Engineer: The target is a DUF1292 domain-containing protein from Paenibacillus: MTQPNVKVLHDLKDSFGNEIILFDEQGESTAYRILAEFEHESLAYAVIQSKELQKEGEVAIFRIVRNEDGAPELETIEDDDEWETVSELYDEMTVPSDLE

The starting antibody Fv, numbered sequentially along each chain, is: VH: EVQLQQSGTVLARPGTSVKMSCKASGYSFLFLHIHWVKQRPGQGLEWIGSILYGYDMVNYKQKFKGKAKLTAVTSASTAYMEVNSLTNEDSAVYYCTRWTPKFSFDYWGQGTLVTVSA VL: DIQMTQTTSSLSASLGDRVTIGCRASQDIDDDLNWYQQKPDGAVRLLIYYASKLYSGVPSRFSGSGSGTHFSLTISNLEQEDIGTYFCHQDDWDNTTFGSGTKLEIK

Backbone model:
């Protein structure tokens, strides 16, 4: 029996509400819905989704960090094992029956 | 294996409130999206709103703001909807359904029949 | 808000028939359209997601097609258990809407 060791966070929701606007290098904006925000093993994570990702049944996963002013920012998870672990934690907290 | 079990039929008088439940079984969920849908007799389906367990994020269709209140007890895997100031227009079957990023509404509760009569 | 229109409110067909149920969106929704079946006892299940993808456990005689604003659900080789009401649905986060439904009866 596996029990996820997570703590629900509200940092992004408190700063941005229900949606986050992300900008690419060209200044093009995309709206993302926040699906989850949690801490696992002292690291903070966000699971977010654009409508384009929704059509593919996918999510985006980022680490949450604090900038110099203390505001939350999203950071890419470059470690594939970390990304897989967080993805599996999210699946267990939302749709465990998708484990095929 | 995932099941949404809703509370039983309610007979209510106009001007009162009803609180109904939707319990998810089979798993412990922290970020379960539960949506609520209304169906009046002989009518179609009408979206009421949604709640994300444990994240305190609730969204309502405009006509239901102030009329319906969505809450949840995450440790019990149970979502609640309270409908206030009941009138005959609130007589309906109310469904809860699970939303997922991939499948949208893939599991539905059996519905709670609410009948409002004087 | 996006309006979902099912102009046919009821259909009557025979066992073994091929039935097609239409749905129109008031604006382009690409393929973000789902089909649900409501049985006479009120039970609701997902049939088709993303306009054409068959949900797990749904018989292959069900199929969906379309994109943009025009969509259809086809039931081939109609069976007694297919009695019910069929709803199209567009999933737009907080602006989710359903079609009015098409009731299917078997002669």
């Amino acid at each position: 029996m596996t029990q996820p060791n997570v703590k629900v966070l509200h940092d992004l929701k408190d700063s941005f509400g229900n949606e986050i606007i992300l900008f690419d290098e060209q200044g093009e904006s995309t709206a993302y819905r926040i699906l989850a925000e949690f801490e696992h093993e002292s690291l903070a994570y966000a699971v977010i989704q654009s409508k384009e990702l929704q059509k593919e049944g996918e999510v985006a996963i980022f680490r949450i960090v604090r900038n110099e002013d203390g505001a939350p920012e999203l950071e890419t998870i470059e470690d594939d094992d970390e990304w897989e672990t967080v993805s599996e934690l999210y699946d267990e907290m939302t749709v465990p029956s998708d484990l095929e | 294996e995932v099941q949404l079990q809703q509370s039983g039929t309610v007979l209510a008088r106009p001007g009162t409130s009803v609180k109904m439940s939707c319990k998810a079984s089979g798993y412990s969920f922290l970020f379960l999206h539960i949506h609520w849908v209304k169906q009046r007799p002989g009518q179609g389906l009408e979206w009421i709103g949604s709640i994300l367990y444990g994240y305190d994020m609730v969204n309502y269709k405009q006509k239901f703001k102030g009329k319906a209140k969505l809450t949840a007890v995450t440790s019990a895997s149970t979502a609640y909807m309270e409908v206030n100031s009941l009138t005959n227009e609130d007589s309906a079957v109310y469904y809860c359904t699970r939303w997922t990023p991939k499948f949208s509404f893939d599991y539905w509760g059996q519905g709670t029949l609410v009948t409002v009569s004087a | 808000d996006i309006q979902m229109t099912q102009t046919t409110s009821s259909l009557s067909a025979s066992l073994g028939d091929r039935v097609t149920i239409g749905c129109r969106a008031s604006q382009d929704i690409d393929d973000d359209l789902n089909w649900y079946q409501q049985k006479p006892d009120g039970a609701v299940r997902l049939l088709i997601y993303y306009a054409s993808k068959l949900y797990s456990g749904v018989p292959s005689r069900f199929s969906g097609s379309g994109s943009g604003t025009h969509f259809s659900l086809t039931i081939s080789n109609l069976e007694q258990e297919d009695i019910g009401t069929y709803f199209c649905h567009q999933d737009d986060w907080d602006n989710t809407t359903f079609g009015s439904g098409t009731k299917l009866e078997i002669k």

Analyst: All structures and binding effects here are model predictions, not experimental findings.

Engineer: Would a mutant with VH F31Y, VH D56E and VL D30E lose grip on the target?

Analyst: Yes, its predicted grip loosens. In the starting design, VH Phe31 packs against the target's Val8, Ala36, Phe38 and Met93, VH Asp56 has a backbone hydrogen bond with target Lys13, and VL Asp30 has no steady contact. The mutant has no reliable pose. A hydroxyl may suit that hydrophobic patch poorly, but the three changes can't be separated.

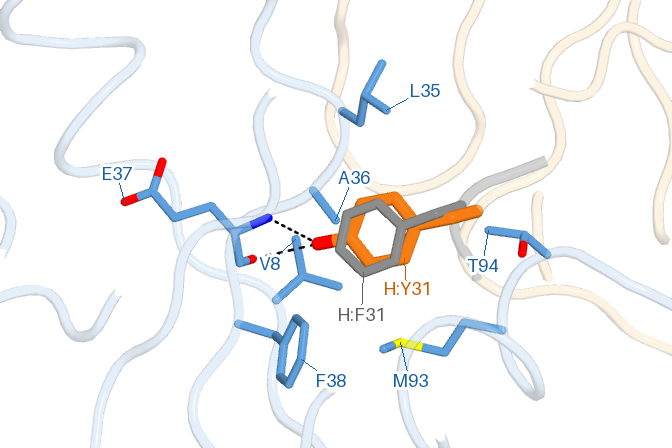
VH F31Y near target Val8, Ala36, Phe38 and Met93, with the old side chain gray, the new one orange and the target's residues blue. Here and below, any dashes link polar atoms that lie close in one sampled model; some don't hold up in repeat predictions, and the text doesn't count them.

Engineer: How does VH L30I look for binding?

Analyst: Poor; predicted binding deteriorates. VH Leu30 rests against target Met93, and the isoleucine mutant can't be placed confidently. Isoleucine branches closer to the backbone, so shape may matter here as well as hydrophobicity.

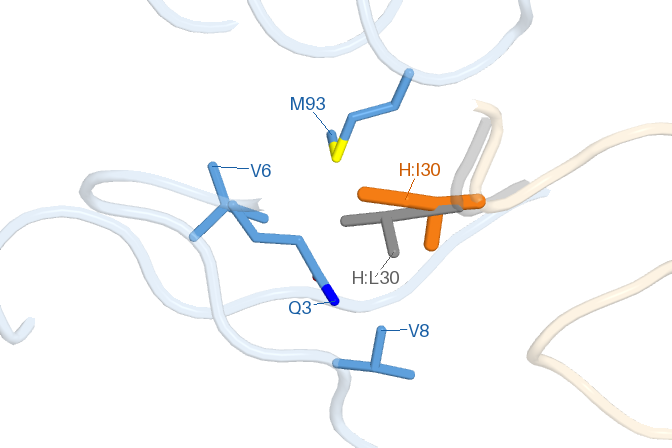
VH L30I near target Val6, Val8 and Met93.

Engineer: I only have budget for improvements. Does VH Y27F with VH Y55S and VL D94S qualify?

Analyst: It doesn't; computed binding goes down, with no dependable pose. In the incumbent, VH Tyr27 lies against target Pro96, and VL Asp94 forms a salt bridge with target Arg33. VH Tyr55 contacts the target's His10, Lys13 and Ile34 and hydrogen-bonds to its Glu37. Serines offer neither that reach nor that charge, though no single change can be blamed.

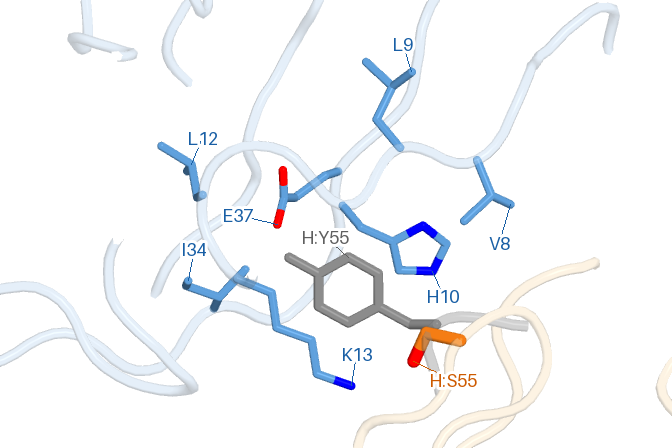
VH Y55S near target His10, Lys13, Ile34 and Glu37.

Engineer: Would VH Y107L, VL D92Y and VL D94G together weaken the hold?

Analyst: Yes, a weaker hold is predicted, and the pose is uncertain. VH Tyr107 has no steady contact, but VL Asp92 and Asp94 pair with target Lys51 and Arg33, respectively. Removing both negative charges is a plausible cause.

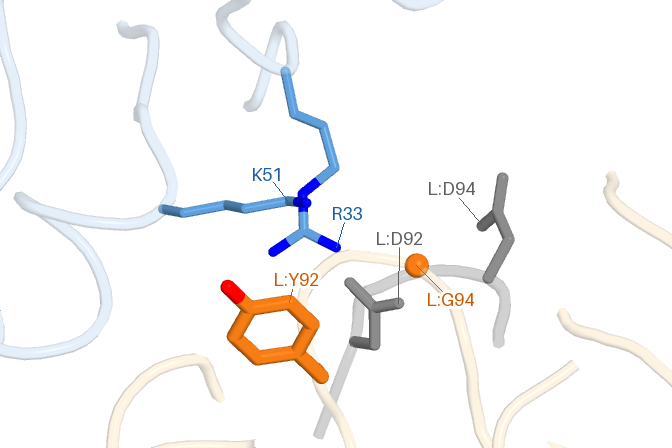
VL D92Y and D94G near target Lys51 and Arg33.

Engineer: What is the outlook for VH Y53P?

Analyst: Unfavorable; modelled binding drops, and no convincing pose emerges. VH Tyr53 has no steady target contact to lose. Proline restricts the backbone and may distort the CDR-H2 loop carrying VH Tyr55.

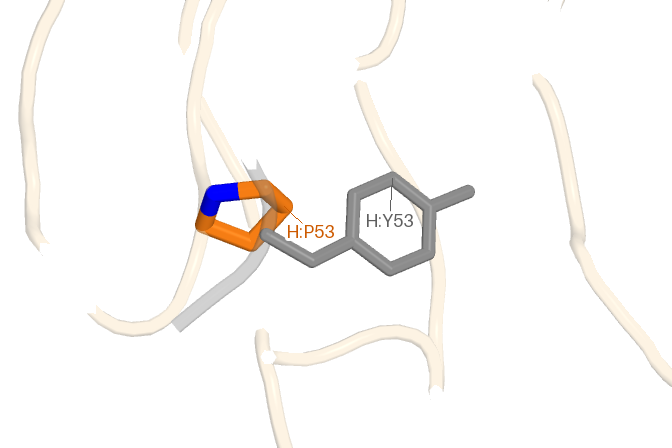
VH Y53P, with no target residue close enough to be drawn.

Engineer: Does VH H33D with VH R98E and VL Y50F earn a place in the budget?

Analyst: It does; predicted binding rises sharply, making this the incumbent. VH position 33 trades packing on target Leu35 for a glancing contact with target Arg33, whose charge suits aspartate. VH position 98 only grazes the target before and after. VL Phe50 lacks tyrosine's hydrogen bond to the backbone of target Gln54, but packs against that residue and Lys55.

Nearby, VL Asp31 and Asp32 gain salt bridges to target Lys55 and Lys51, respectively. VL Asp92 loses its salt bridge, VL Trp93 its hydrogen bond to target Gln54, and VH Pro101 its contact with target Val59. This mutant alone can't apportion the credit.

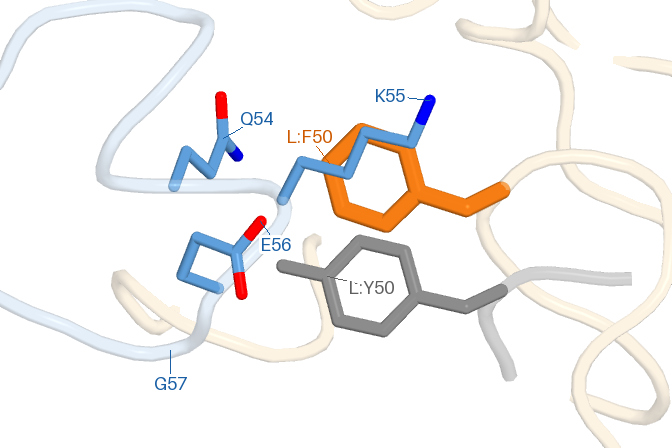
VL Y50F near target Gln54, Lys55, Glu56 and Gly57.

Engineer: Would VH K102Y cost us grip?

Analyst: No, the grip is expected to tighten, and the change joins the incumbent. Lysine and tyrosine both pack against target Gly57, so the contacts don't explain the gain. A flat ring may cover the exposed glycine backbone better.

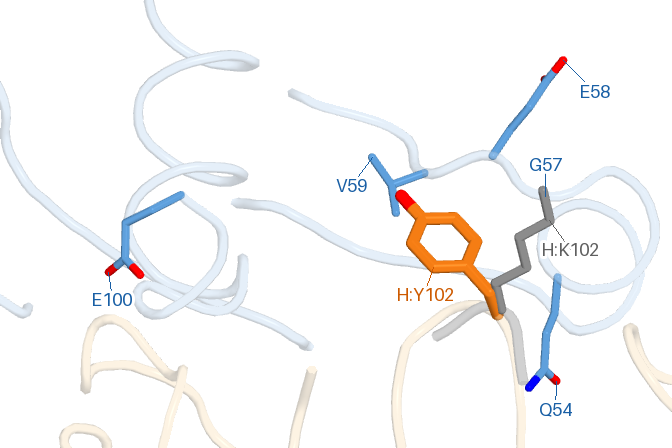
VH K102Y near target Gln54, Gly57, Glu58 and Val59.

Engineer: How does VH G54A look?

Analyst: Unremarkable, with predicted binding about the same, so the incumbent stays. Glycine brushes target Val8, and alanine brushes both that and target His10. The methyl apparently fits without adding much.

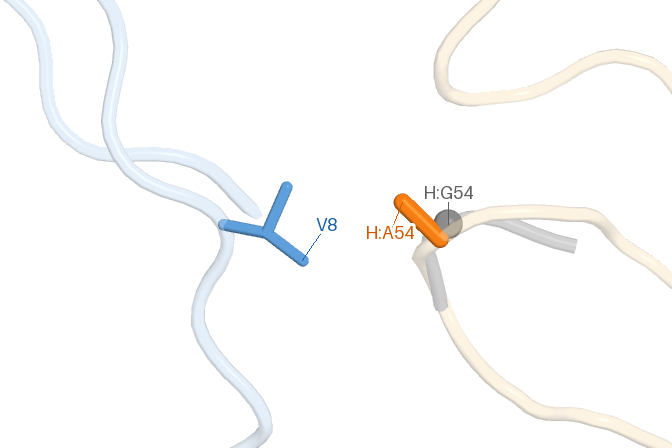
VH G54A near target Val8.

Engineer: Is VH M57E with VH E98R and VL F50Y worth funding?

Analyst: It isn't; computed binding falls steeply. VH Glu57 replaces methionine's packing on target Lys13 and Asn18 with a salt bridge and a hydrogen bond. VL Tyr50 adds hydrogen bonds to target Gln54, and VH Arg98 grazes target Val95, whereas the glutamate has no steady contact.

Elsewhere, however, VH Leu30 loses a backbone hydrogen bond with target Met93, and VH Tyr55 loses both a backbone hydrogen bond with target His10 and its packing on target Ile34. New polar contacts don't guarantee a better interface.

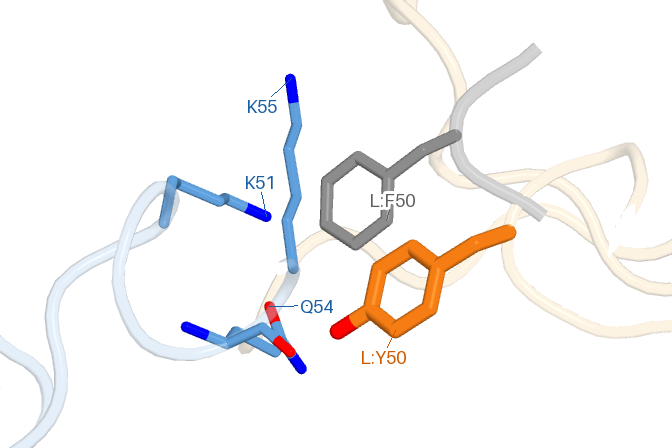
VL F50Y near target Lys51, Gln54 and Lys55.

Engineer: Would VH E98R alone loosen the grip?

Analyst: Yes, the predicted grip is far looser. The arginine only skims target Thr94 and Pro96. VH Leu32 gains packing on target Thr94, but the same three VH Leu30 and Tyr55 contacts disappear. This isolates position 98 as important. Since glutamate makes no steady contact, I infer an indirect effect, perhaps on how the VH loops sit.

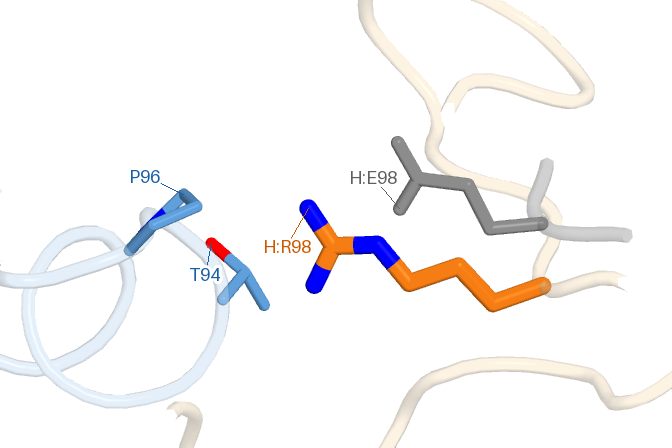
VH E98R near target Thr94 and Pro96.

Engineer: How does VH E98R look alongside VL F50Y and VL K53R?

Analyst: Very poor; modelled binding deteriorates greatly. VL Tyr50 adds a hydrogen bond to target Gln54, as does the backbone of VH Pro101. VL Arg53 keeps lysine's hydrogen bond to the backbone of target Lys55. VH Arg98 has no steady contact, and the three VH contacts are lost again.

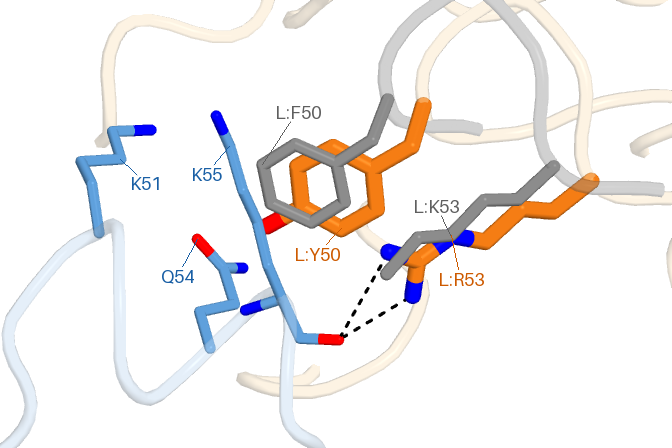
VL F50Y and K53R near target Lys51, Gln54 and Lys55.

Engineer: Does VH E98R with VH F105L and VL K53R make the cut?

Analyst: No; predicted binding is much lower. VH position 105 has no steady contact with either side chain. VL Arg53 keeps the hydrogen bond and adds packing on target Lys55, while VH Arg98 brushes target Pro96. The same VH Leu30 and Tyr55 contacts go, consistent with Arg98 driving the decline.

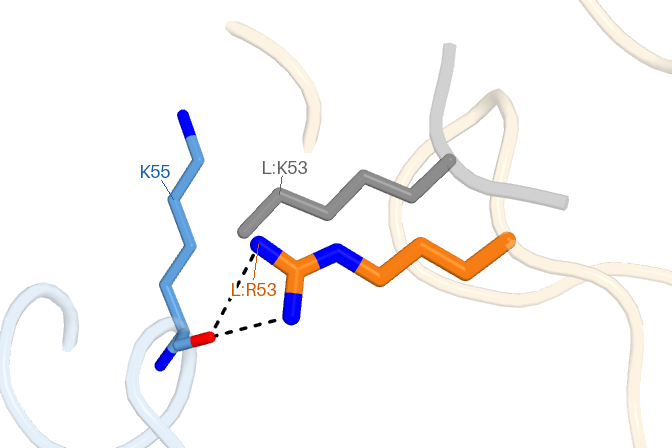
VL K53R near target Lys55.

Engineer: Would VH G54A, VH E98R and VL F50Y together lose grip?

Analyst: Yes, a large loss is predicted. VH Ala54 grazes target Val8 as glycine does, VH Arg98 skims target Ser97, and VL Tyr50 hydrogen-bonds to target Gln54. Those three VH contacts are again missing. With Arg98 present, the tyrosine's own effect can't be judged.

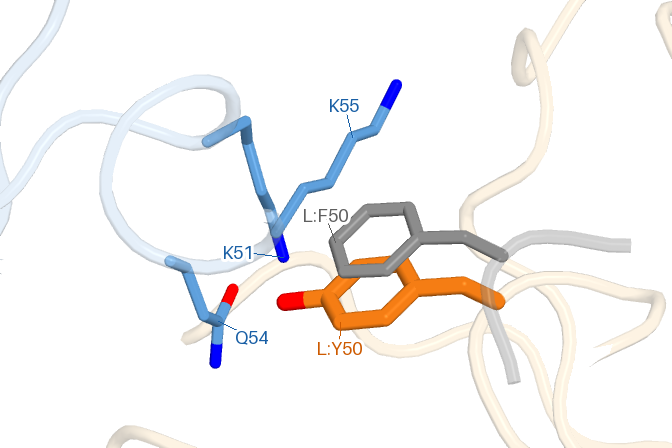
VL F50Y near target Lys51, Gln54 and Lys55.

Engineer: What are the prospects for VL F50L?

Analyst: Poor; computed binding declines. Phenylalanine covers target Gln54 and Lys55, while leucine reaches only Lys55. Some contacts form, including a salt bridge from VL Asp92 to target Lys51. But VH Asp33 loses the incumbent's salt bridge to target Arg33, VH Tyr55 its bond to target His10, and VH Tyr102 its packing on target Gly57. The broader ring may help seat the whole Fv.

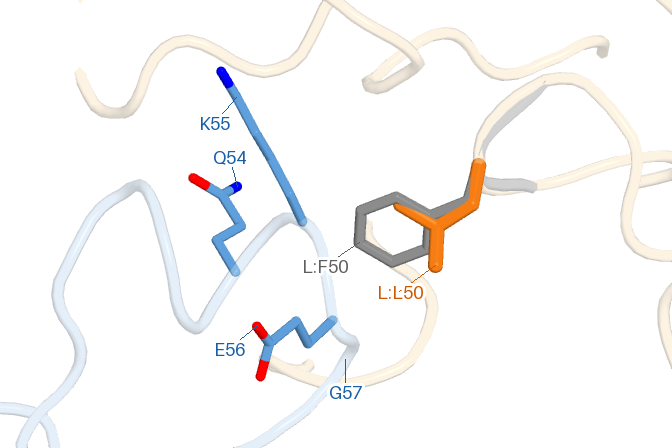
VL F50L near target Gln54 and Lys55, with the old binder laid onto the new pose.

Engineer: Does VH F31D qualify for the budget?

Analyst: It doesn't; predicted binding drops sharply, with no trustworthy pose. Aspartate replaces the ring lying against target Val8, Ala36, Phe38 and Met93. That probably sacrifices packing and puts a charge in a hydrophobic patch.

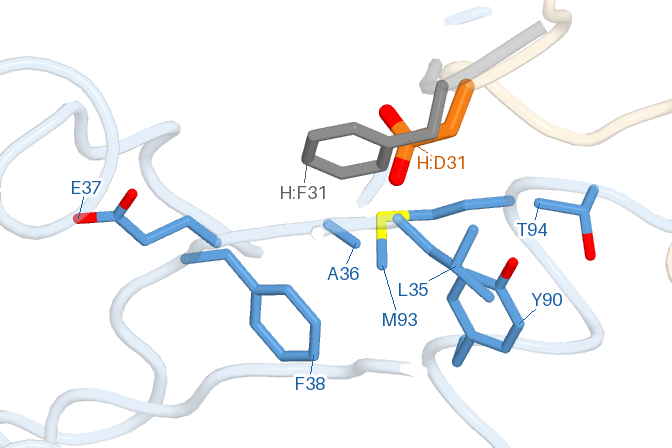
VH F31D near target Ala36, Phe38 and Met93, with the mutant laid onto the earlier design's pose.

Engineer: Which design comes out best?

Analyst: The one carrying VH H33D, R98E and K102Y with VL Y50F. It is predicted to bind far better than the start, with moderate confidence in the modelled interface.

Its sequence is: VH: EVQLQQSGTVLARPGTSVKMSCKASGYSFLFLDIHWVKQRPGQGLEWIGSILYGYDMVNYKQKFKGKAKLTAVTSASTAYMEVNSLTNEDSAVYYCTEWTPYFSFDYWGQGTLVTVSA VL: DIQMTQTTSSLSASLGDRVTIGCRASQDIDDDLNWYQQKPDGAVRLLIYFASKLYSGVPSRFSGSGSGTHFSLTISNLEQEDIGTYFCHQDDWDNTTFGSGTKLEIK

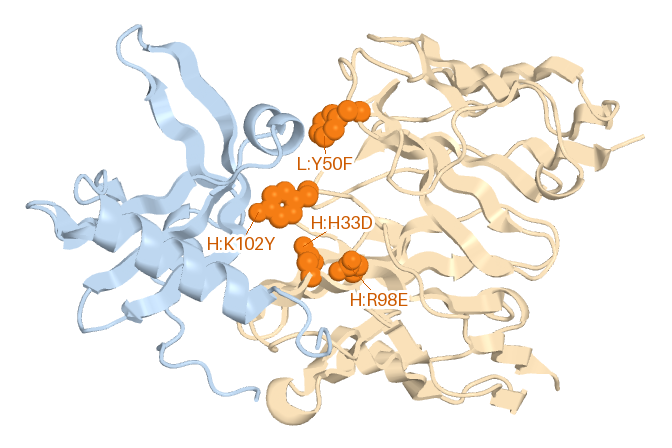
The final complex, with the target pale blue, the binder pale orange and side chains that differ from the start as orange spheres.

Engineer: What does this target want from a binder?

Analyst: The predictions favor hydrophobic packing on the target's Val8, Ala36, Phe38 and Met93 patch, supplied by VH Phe31 with Leu30 beside it. They favor rings at VH 102, over target Gly57, and VL 50, over target Gln54 and Lys55. VH Tyr55 spans target His10 to Glu37, though it is never changed alone. VH Trp99 and Pro101 cover target Leu35, and VL Trp93 lies against target Tyr32 and its neighbors; all three are untested.

Aspartates meet the target's positive charges: VH 33 and VL 94 at Arg33, VL 91 at Lys51, and VL 30 and 31 at Lys55. VH 98 strongly favors glutamate over arginine, despite making no steady contact.

Besides that arginine, the predictions argue against aspartate at VH 31, isoleucine at VH 30, proline at VH 53 and leucine at VL 50.